Mutating a minibinder against an HPr family phosphocarrier protein

The target is an HPr family phosphocarrier protein from Schlesneria.

Target sequence: MSEPTVHRRKVTVVNEQGLHFRPCQLIALAVQQHQSSMIITRGSTRADAKSLLELLALAAEQGTDLELEASGPDAVDVLSEVSELFSRGFQTPNQSH

Starting binder: SNLEIFYNPEAYFRYLLETARELIREAKRRGDPEMIEVVIKSAEKDADEEQRKVFEKMVEEVMAEQ

This is the structural model for those sequences.
């Protein structure tokens, strides 16, 4: 029996507005473009990263620590992409700085 | 493959409006009024003043549904 490998990464919400609608849309879109699944956890609350409602339900404000868990054929890639969104505070190219 | 393809303001607002409608319906089904407020507060960060009025009307309509 092989077990699926789960890749984990800790991230922090650094943007002032927190995980509001647009950041959650960016996360969900990124994960939906990959073959892997992702769960984002705040403490005991878990959210399917493909579900916008579940992401919003995390109610993650600036400074909140979250754990990303990805599993699937491109799990490392999707972890990297989502981690980068968090590290940039979900800024788009036209909002640098 | 990210939200930059939706930078057309009218297209993004329609997407936001429809998505928020479905999220509020789901929050109603869960019996979670705080979730409804989270959706509204989050969407307001992406809406201008006129869009907010349209959004508020949508919220009233969804809240009146059974």
């Amino acid at each position: 029996m092989s077990e699926p490998t789960v890749h984990r990464r800790k991230v922090t919400v650094v943007n002032e507005q927190g995980l509001h609608f647009r950041p959650c849309q960016l996360i969900a879109l990124a994960v939906q473009q990959h073959q892997s699944s992702m769960i984002i956890t705040r403490g005991s609350t878990r959210a399917d990263a493909k579900s916008l409602l579940e992401l919003l339900a995390l109610a993650a404000e600036q400074g909140t620590d979250l754990e990303l868990e990805a599993s699937g054929p491109d799990a490392v890639d999707v972890l990297s992409e989502v981690s980068e969104l968090f590290s940039r505070g979900f800024q788009t190219p036209n909002q640098s700085h | 493959s990210n939200l930059e393809i939706f930078y057309n303001p009218e297209a993004y607002f329609r997407y936001l409006l429809e998505t928020a409608r479905e999220l509020i319906r789901e929050a109603k089904r869960r019996g979670d009024p705080e979730m409804i407020e989270v959706v509204i507060k989050s969407a307001e960060k992406d809406a201008d003043e006129e869009q907010r009025k349209v959004f508020e009307k949508m919220v009233e309509e969804v809240m009146a549904e059974q």

All the structures and binding outcomes here are computed, and none has been measured.

Round 1 changes the binder's tyrosine 15 to phenylalanine. The tyrosine, in helix 2, rests against the target's Gln25. Predicted binding is essentially unchanged, so the starting design stays. Phenylalanine keeps the Gln25 contact, which suggests the hydroxyl adds little. Elsewhere, the binder's Tyr7 and Asp46 pick up contacts with the target's Asn94 and Arg22, respectively.

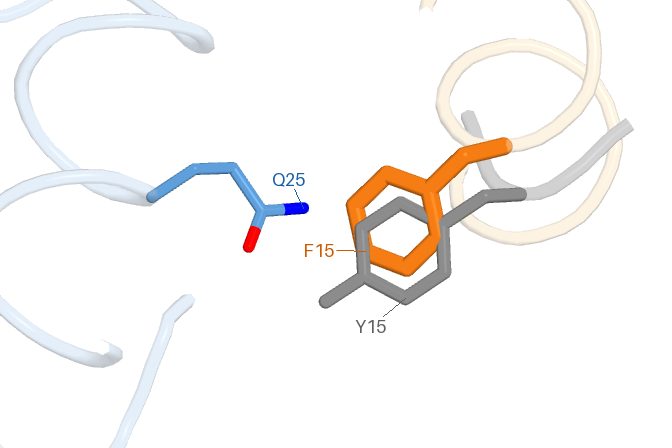
Tyrosine 15 to phenylalanine beside the target's Gln25, with the old side chain gray, the new one orange and target residues blue. In every panel, a dashed line is a polar contact in that particular model; the text counts only contacts that most of the models share.

Round 2 changes lysine 45 to serine in helix 3. The lysine lies along the target's Gln17 and His20 and hydrogen bonds to the Gln17 backbone. The mutation is expected to hurt and is dropped. The variant cannot be placed reliably on the target, perhaps because serine is too short to reach that loop.

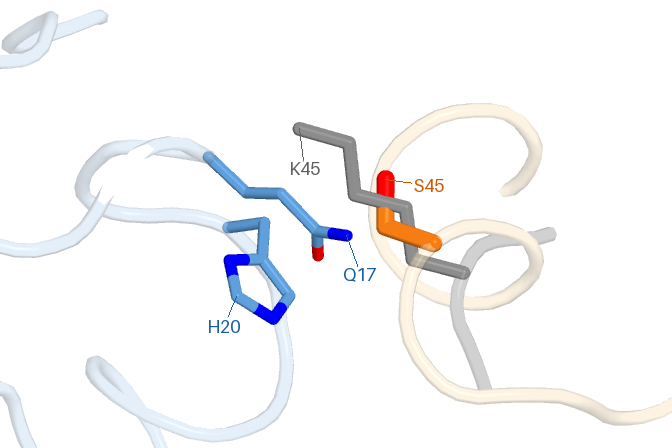
Lysine 45 to serine, with the target's Gln17 and His20.

Round 3 combines leucine 3 to phenylalanine, tyrosine 15 to phenylalanine and glutamate 18 to lysine. Leu3, in helix 1, only grazes the target's Leu26 and Leu29, Tyr15 meets its Gln25, and Glu18, in helix 2, has no consistent contact. The modelled interaction gets stronger, and this becomes the best design so far. Phe3 now sits firmly against both leucines, Phe15 stays on Gln25, and Lys18 makes no lasting contact either. Fuller coverage of a hydrophobic patch is a plausible reason, though this round alone cannot divide the credit.

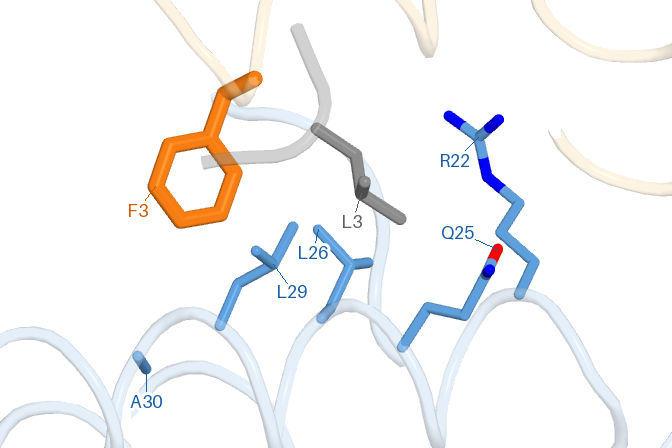
Leucine 3 to phenylalanine, with the target's Arg22, Gln25, Leu26, Leu29 and Ala30.

Round 4 changes asparagine 2 to proline, in the loop at the binder's N-terminus. The asparagine just brushes the target's Leu29 and Gln33. This is predicted to improve binding and is carried forward. Proline settles against Leu29, where its nonpolar ring probably makes a better partner than an amide. It may also stiffen the entry into helix 1.

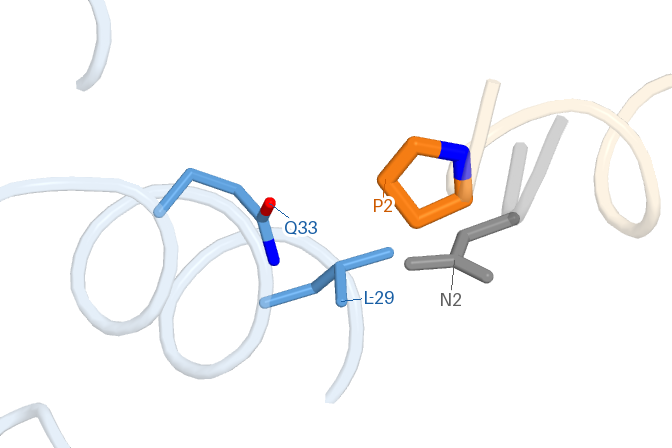
Asparagine 2 to proline, with the target's Leu29 and Gln33.

Round 5 changes alanine 43 to isoleucine. From helix 3, the alanine touches the target's Phe21. Predicted binding is sharply reduced, so alanine stays. Isoleucine still meets Phe21, but the binder's Ala20 loses that ring, its Phe6 loses a backbone hydrogen bond to the target's Arg22, and its Tyr7 leaves the target's Pro93. Isoleucine seems too large for the space, disturbing the fit well beyond its own position.

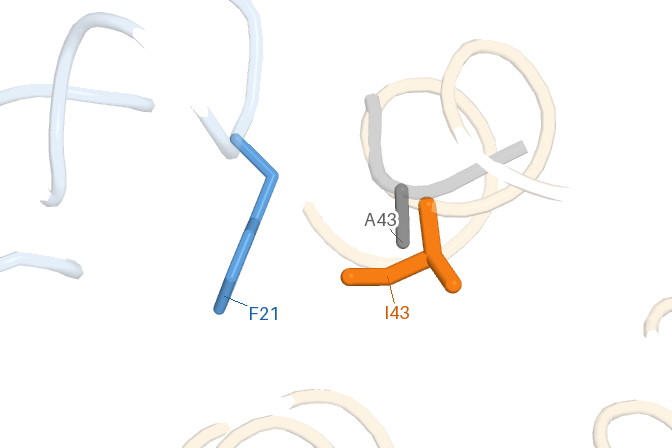
Alanine 43 to isoleucine, with the target's Phe21.

Round 6 changes aspartate 46 to phenylalanine, also in helix 3. The aspartate hydrogen bonds to the target's His20 and to the backbone of its Arg22. The mutation is expected to hurt badly and is discarded. No dependable binding arrangement emerges. Phenylalanine can make neither hydrogen bond, and its bulk likely crowds a site suited to a small polar group.

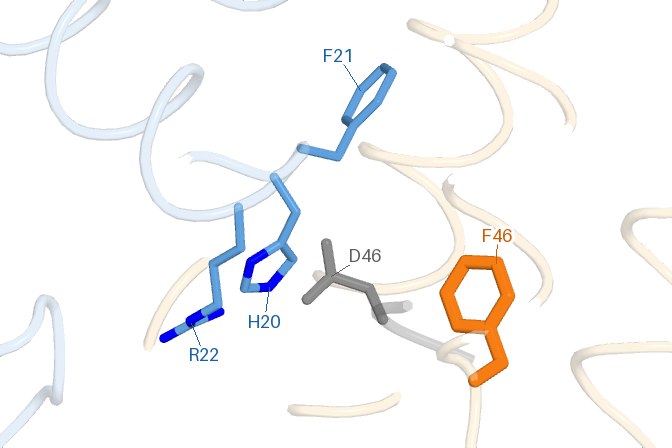
Aspartate 46 to phenylalanine, laid onto the earlier design's pose, with the target's His20, Phe21 and Arg22.

Round 7 changes phenylalanine 3 to leucine, the starting residue. In the best design so far, the ring covers the target's Leu26, Leu29, Ala30 and Gln33. The modelled interaction gets weaker, and Phe3 is retained. Leucine holds on to Leu29 alone. Because it isolates one mutation from round 3, this result supports a contribution from Phe3, probably through its broader surface.

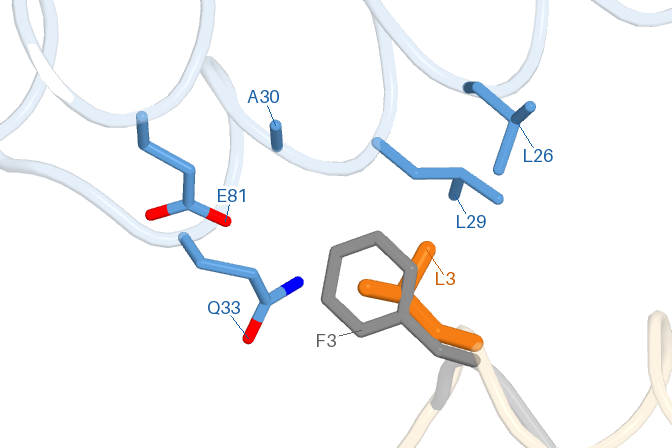
Phenylalanine 3 to leucine, with the target's Leu26, Leu29, Ala30, Gln33 and Glu81.

Round 8 changes tyrosine 7 to lysine in helix 1. The tyrosine leans on Thr92 and Pro93 in the target's C-terminal loop. This is predicted to impair binding and is not kept. Lysine makes only glancing contact with the target's Gln95, so the likely cost is giving up a hold on the loop with little in return.

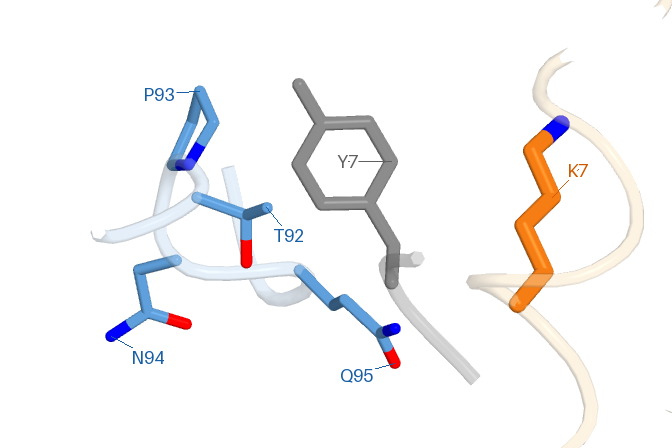
Tyrosine 7 to lysine, with the target's Thr92, Pro93, Asn94 and Gln95.

Round 9 combines phenylalanine 3 to arginine, glutamate 26 to arginine and arginine 30 to glutamate. Phe3 covers the patch around the target's Leu26 and Leu29. In helix 2, Glu26 touches the target's Leu53 and Arg30 skims it. Predicted binding is greatly reduced, and the set is dropped. The variant's position on the target is uncertain. A charge on the leucine patch is a reasonable suspect, but the charge reversals could matter too.

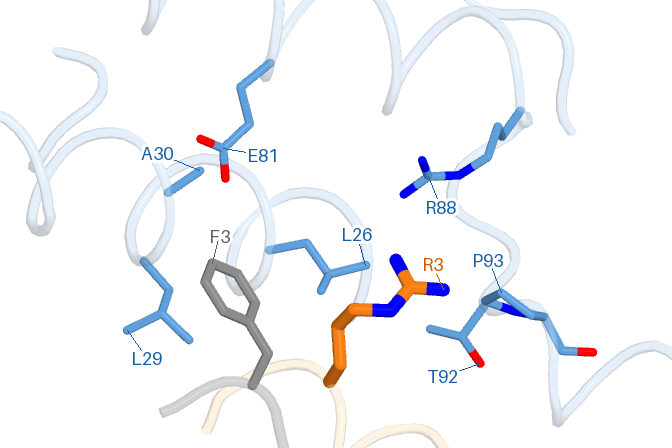
Phenylalanine 3 to arginine, laid onto the earlier design's pose, with the target's Leu26, Leu29, Ala30, Glu81, Arg88, Thr92 and Pro93.

Round 10 changes lysine 45 to aspartate. The lysine still contacts the target's His20 and Gln17, with its hydrogen bond to the Gln17 backbone. The swap is expected to reduce affinity, so lysine remains. Aspartate touches only His20, and the binder's Ser42 loses a hydrogen bond to the backbone of the target's Phe21. Taken with serine in round 2, this suggests the position needs length and a donor that can reach Gln17.

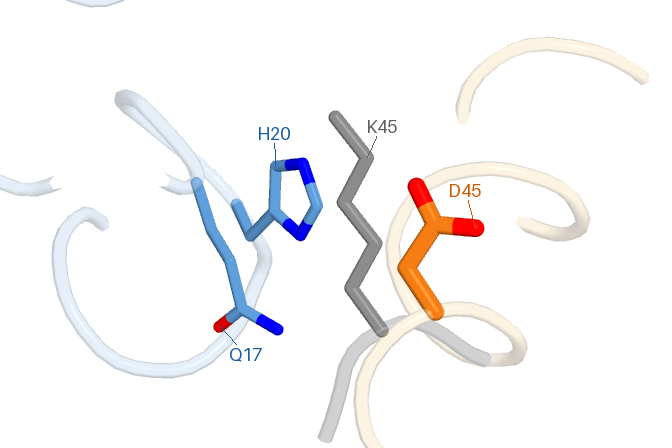
Lysine 45 to aspartate, with the target's Gln17 and His20.

Round 11 changes threonine 19 to glutamine in helix 2. The threonine sits against the target's Phe21. Predicted binding is improved, giving a new best design so far. Glutamine keeps Phe21, extends to the target's Leu52 and hydrogen bonds to its Gln25. It appears to suit this mixed surface, offering a longer stem to the nonpolar residues and an amide to the polar one.

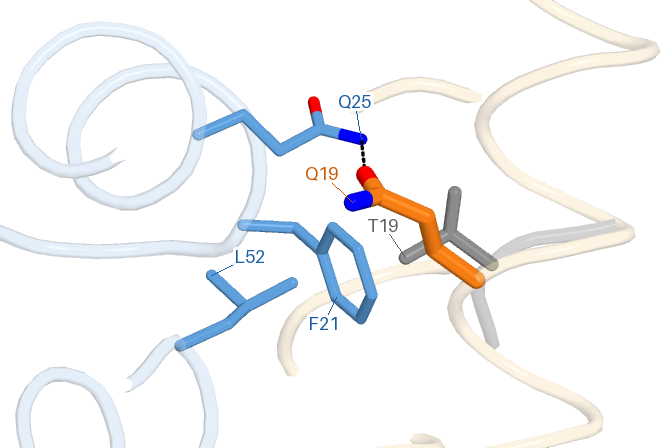
Threonine 19 to glutamine, with the target's Phe21, Gln25 and Leu52.

Round 12 combines phenylalanine 6 to tyrosine, phenylalanine 15 to histidine and alanine 43 to aspartate. Phe6, in helix 1, lies across the target's Arg22, Gln25 and Leu26, with a backbone hydrogen bond to Arg22. Phe15 touches the target's Gln25, and Ala43 its Phe21. Together they are predicted to impair binding severely, and none is kept. The resulting complex is too uncertain to read contacts from. Burying aspartate against Phe21 could be costly, but all three mutations add polarity and none can be singled out.

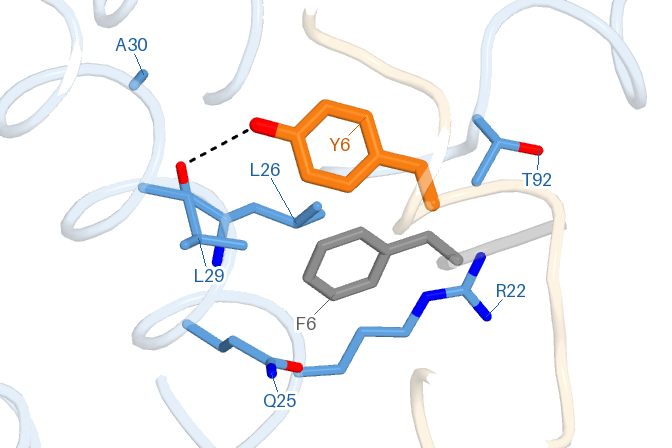
Phenylalanine 6 to tyrosine, with the target's Arg22, Gln25, Leu26, Leu29, Ala30 and Thr92.

Round 13 changes alanine 27 to valine in helix 2. The alanine makes no regular contact with the target. The mutation is expected to enhance affinity and joins the best design so far. Valine reaches the target's Leu53, and the binder's Met35 gains contact with the target's Leu56. The extra methyl groups probably fill a gap along this hydrophobic edge.

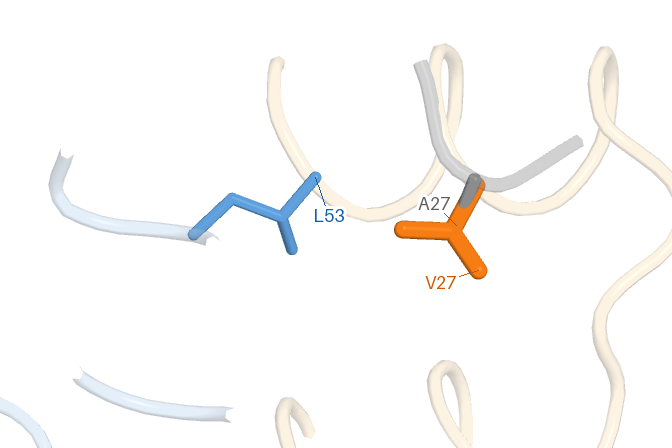
Alanine 27 to valine, with the target's Leu53.

Round 14 changes phenylalanine 6 to methionine. The ring rests on the target's Arg22, Gln25 and Leu26, while its backbone hydrogen bonds to Arg22. The modelled interaction gets weaker, so Phe6 stays. Methionine preserves all of this and also reaches the target's Leu29, although the binder's Asp46 no longer presses against Arg22. The contacts do not clearly explain the result, but a rigid ring may fit better than a flexible chain.

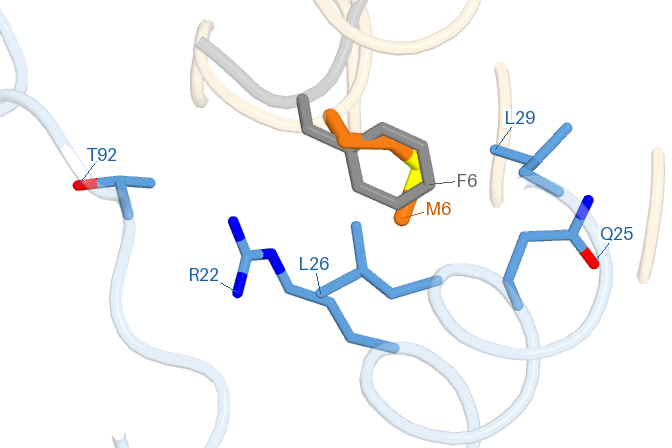
Phenylalanine 6 to methionine, with the target's Arg22, Gln25, Leu26, Leu29 and Thr92.

Round 15 changes alanine 43 to valine, where the alanine touches the target's Phe21. Predicted binding is about the same, and alanine is retained. Valine keeps the contact without the losses seen with isoleucine. The space apparently accepts a modest increase in size without rewarding it.

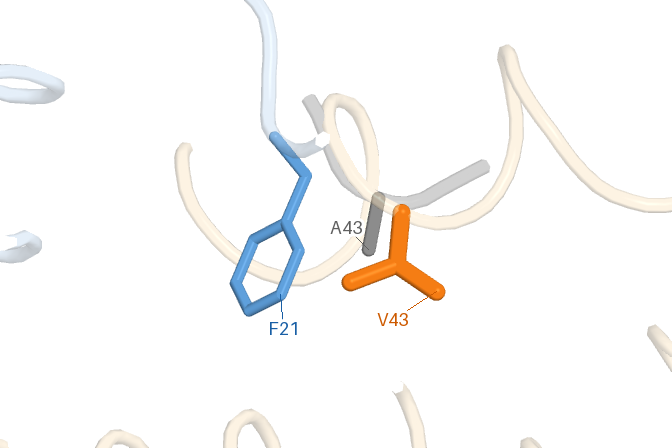
Alanine 43 to valine, with the target's Phe21.

Round 16 changes tyrosine 7 to asparagine. The tyrosine still lies against the target's Thr92 and Pro93. This leaves predicted binding roughly unchanged, and Tyr7 stays. Asparagine hydrogen bonds to Thr92, which may make up for the lost ring. Compared with lysine in round 8, it suggests that engaging this stretch of loop matters more than being aromatic.

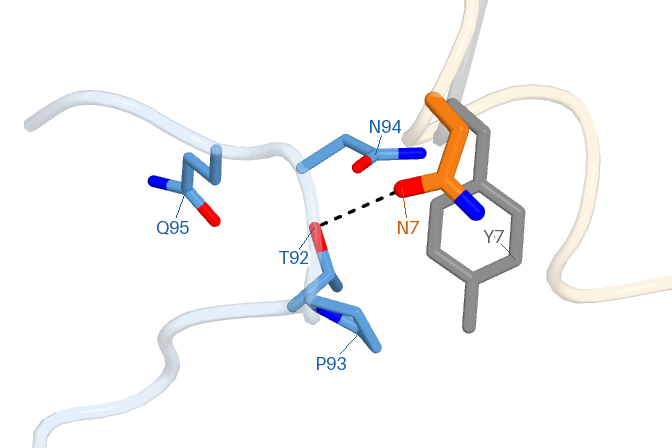
Tyrosine 7 to asparagine, with the target's Thr92, Pro93, Asn94 and Gln95.

The best design overall comes from round 13 and carries Pro2, Phe3, Phe15, Lys18, Gln19 and Val27. Its predicted binding is much stronger than the starting design's, and its interface is modelled with confidence.

Final binder: SPFEIFYNPEAYFRFLLKQARELIREVKRRGDPEMIEVVIKSAEKDADEEQRKVFEKMVEEVMAEQ

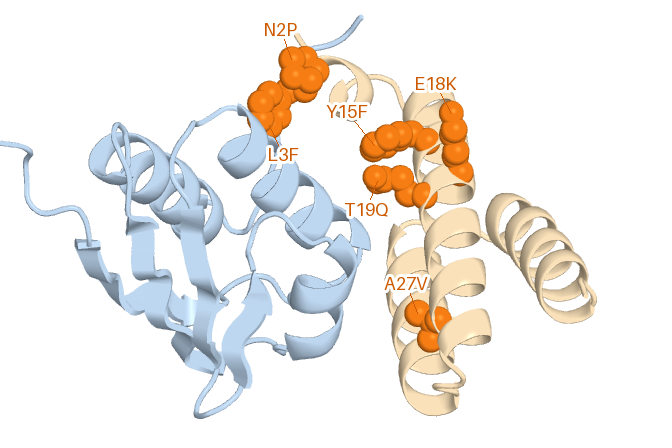
The whole final complex, with the target pale blue, the binder pale orange and side chains that differ from the start as orange spheres.

The predictions favor a close fit around the target's Phe21, supplied by the binder's Leu16, Gln19, Ala20, Leu23 and a small nonpolar residue, alanine or valine, at 43. They also favor hydrophobic cover on either side. The binder's Pro2, Phe3 and Phe6 serve the target's Leu26 and Leu29 patch, while its Leu23, Val27 and Met35 serve the stretch from the target's Leu52 to Ala57.

For the polar anchors, the modelled preference is for the binder's Lys45 at the target's Gln17, its Asp46 at His20 and Arg22, and its Tyr12 and Gln19 at Gln25. Binder position 15 accepts tyrosine or phenylalanine, and position 7 accepts tyrosine or asparagine. The predictions argue against isoleucine at 43, short side chains at 45, phenylalanine at 46, lysine at 7, and trading the rings at 3 and 6 for leucine and methionine, respectively. Adding charge to the hydrophobic contacts also looks risky, though that evidence comes only from combined mutations.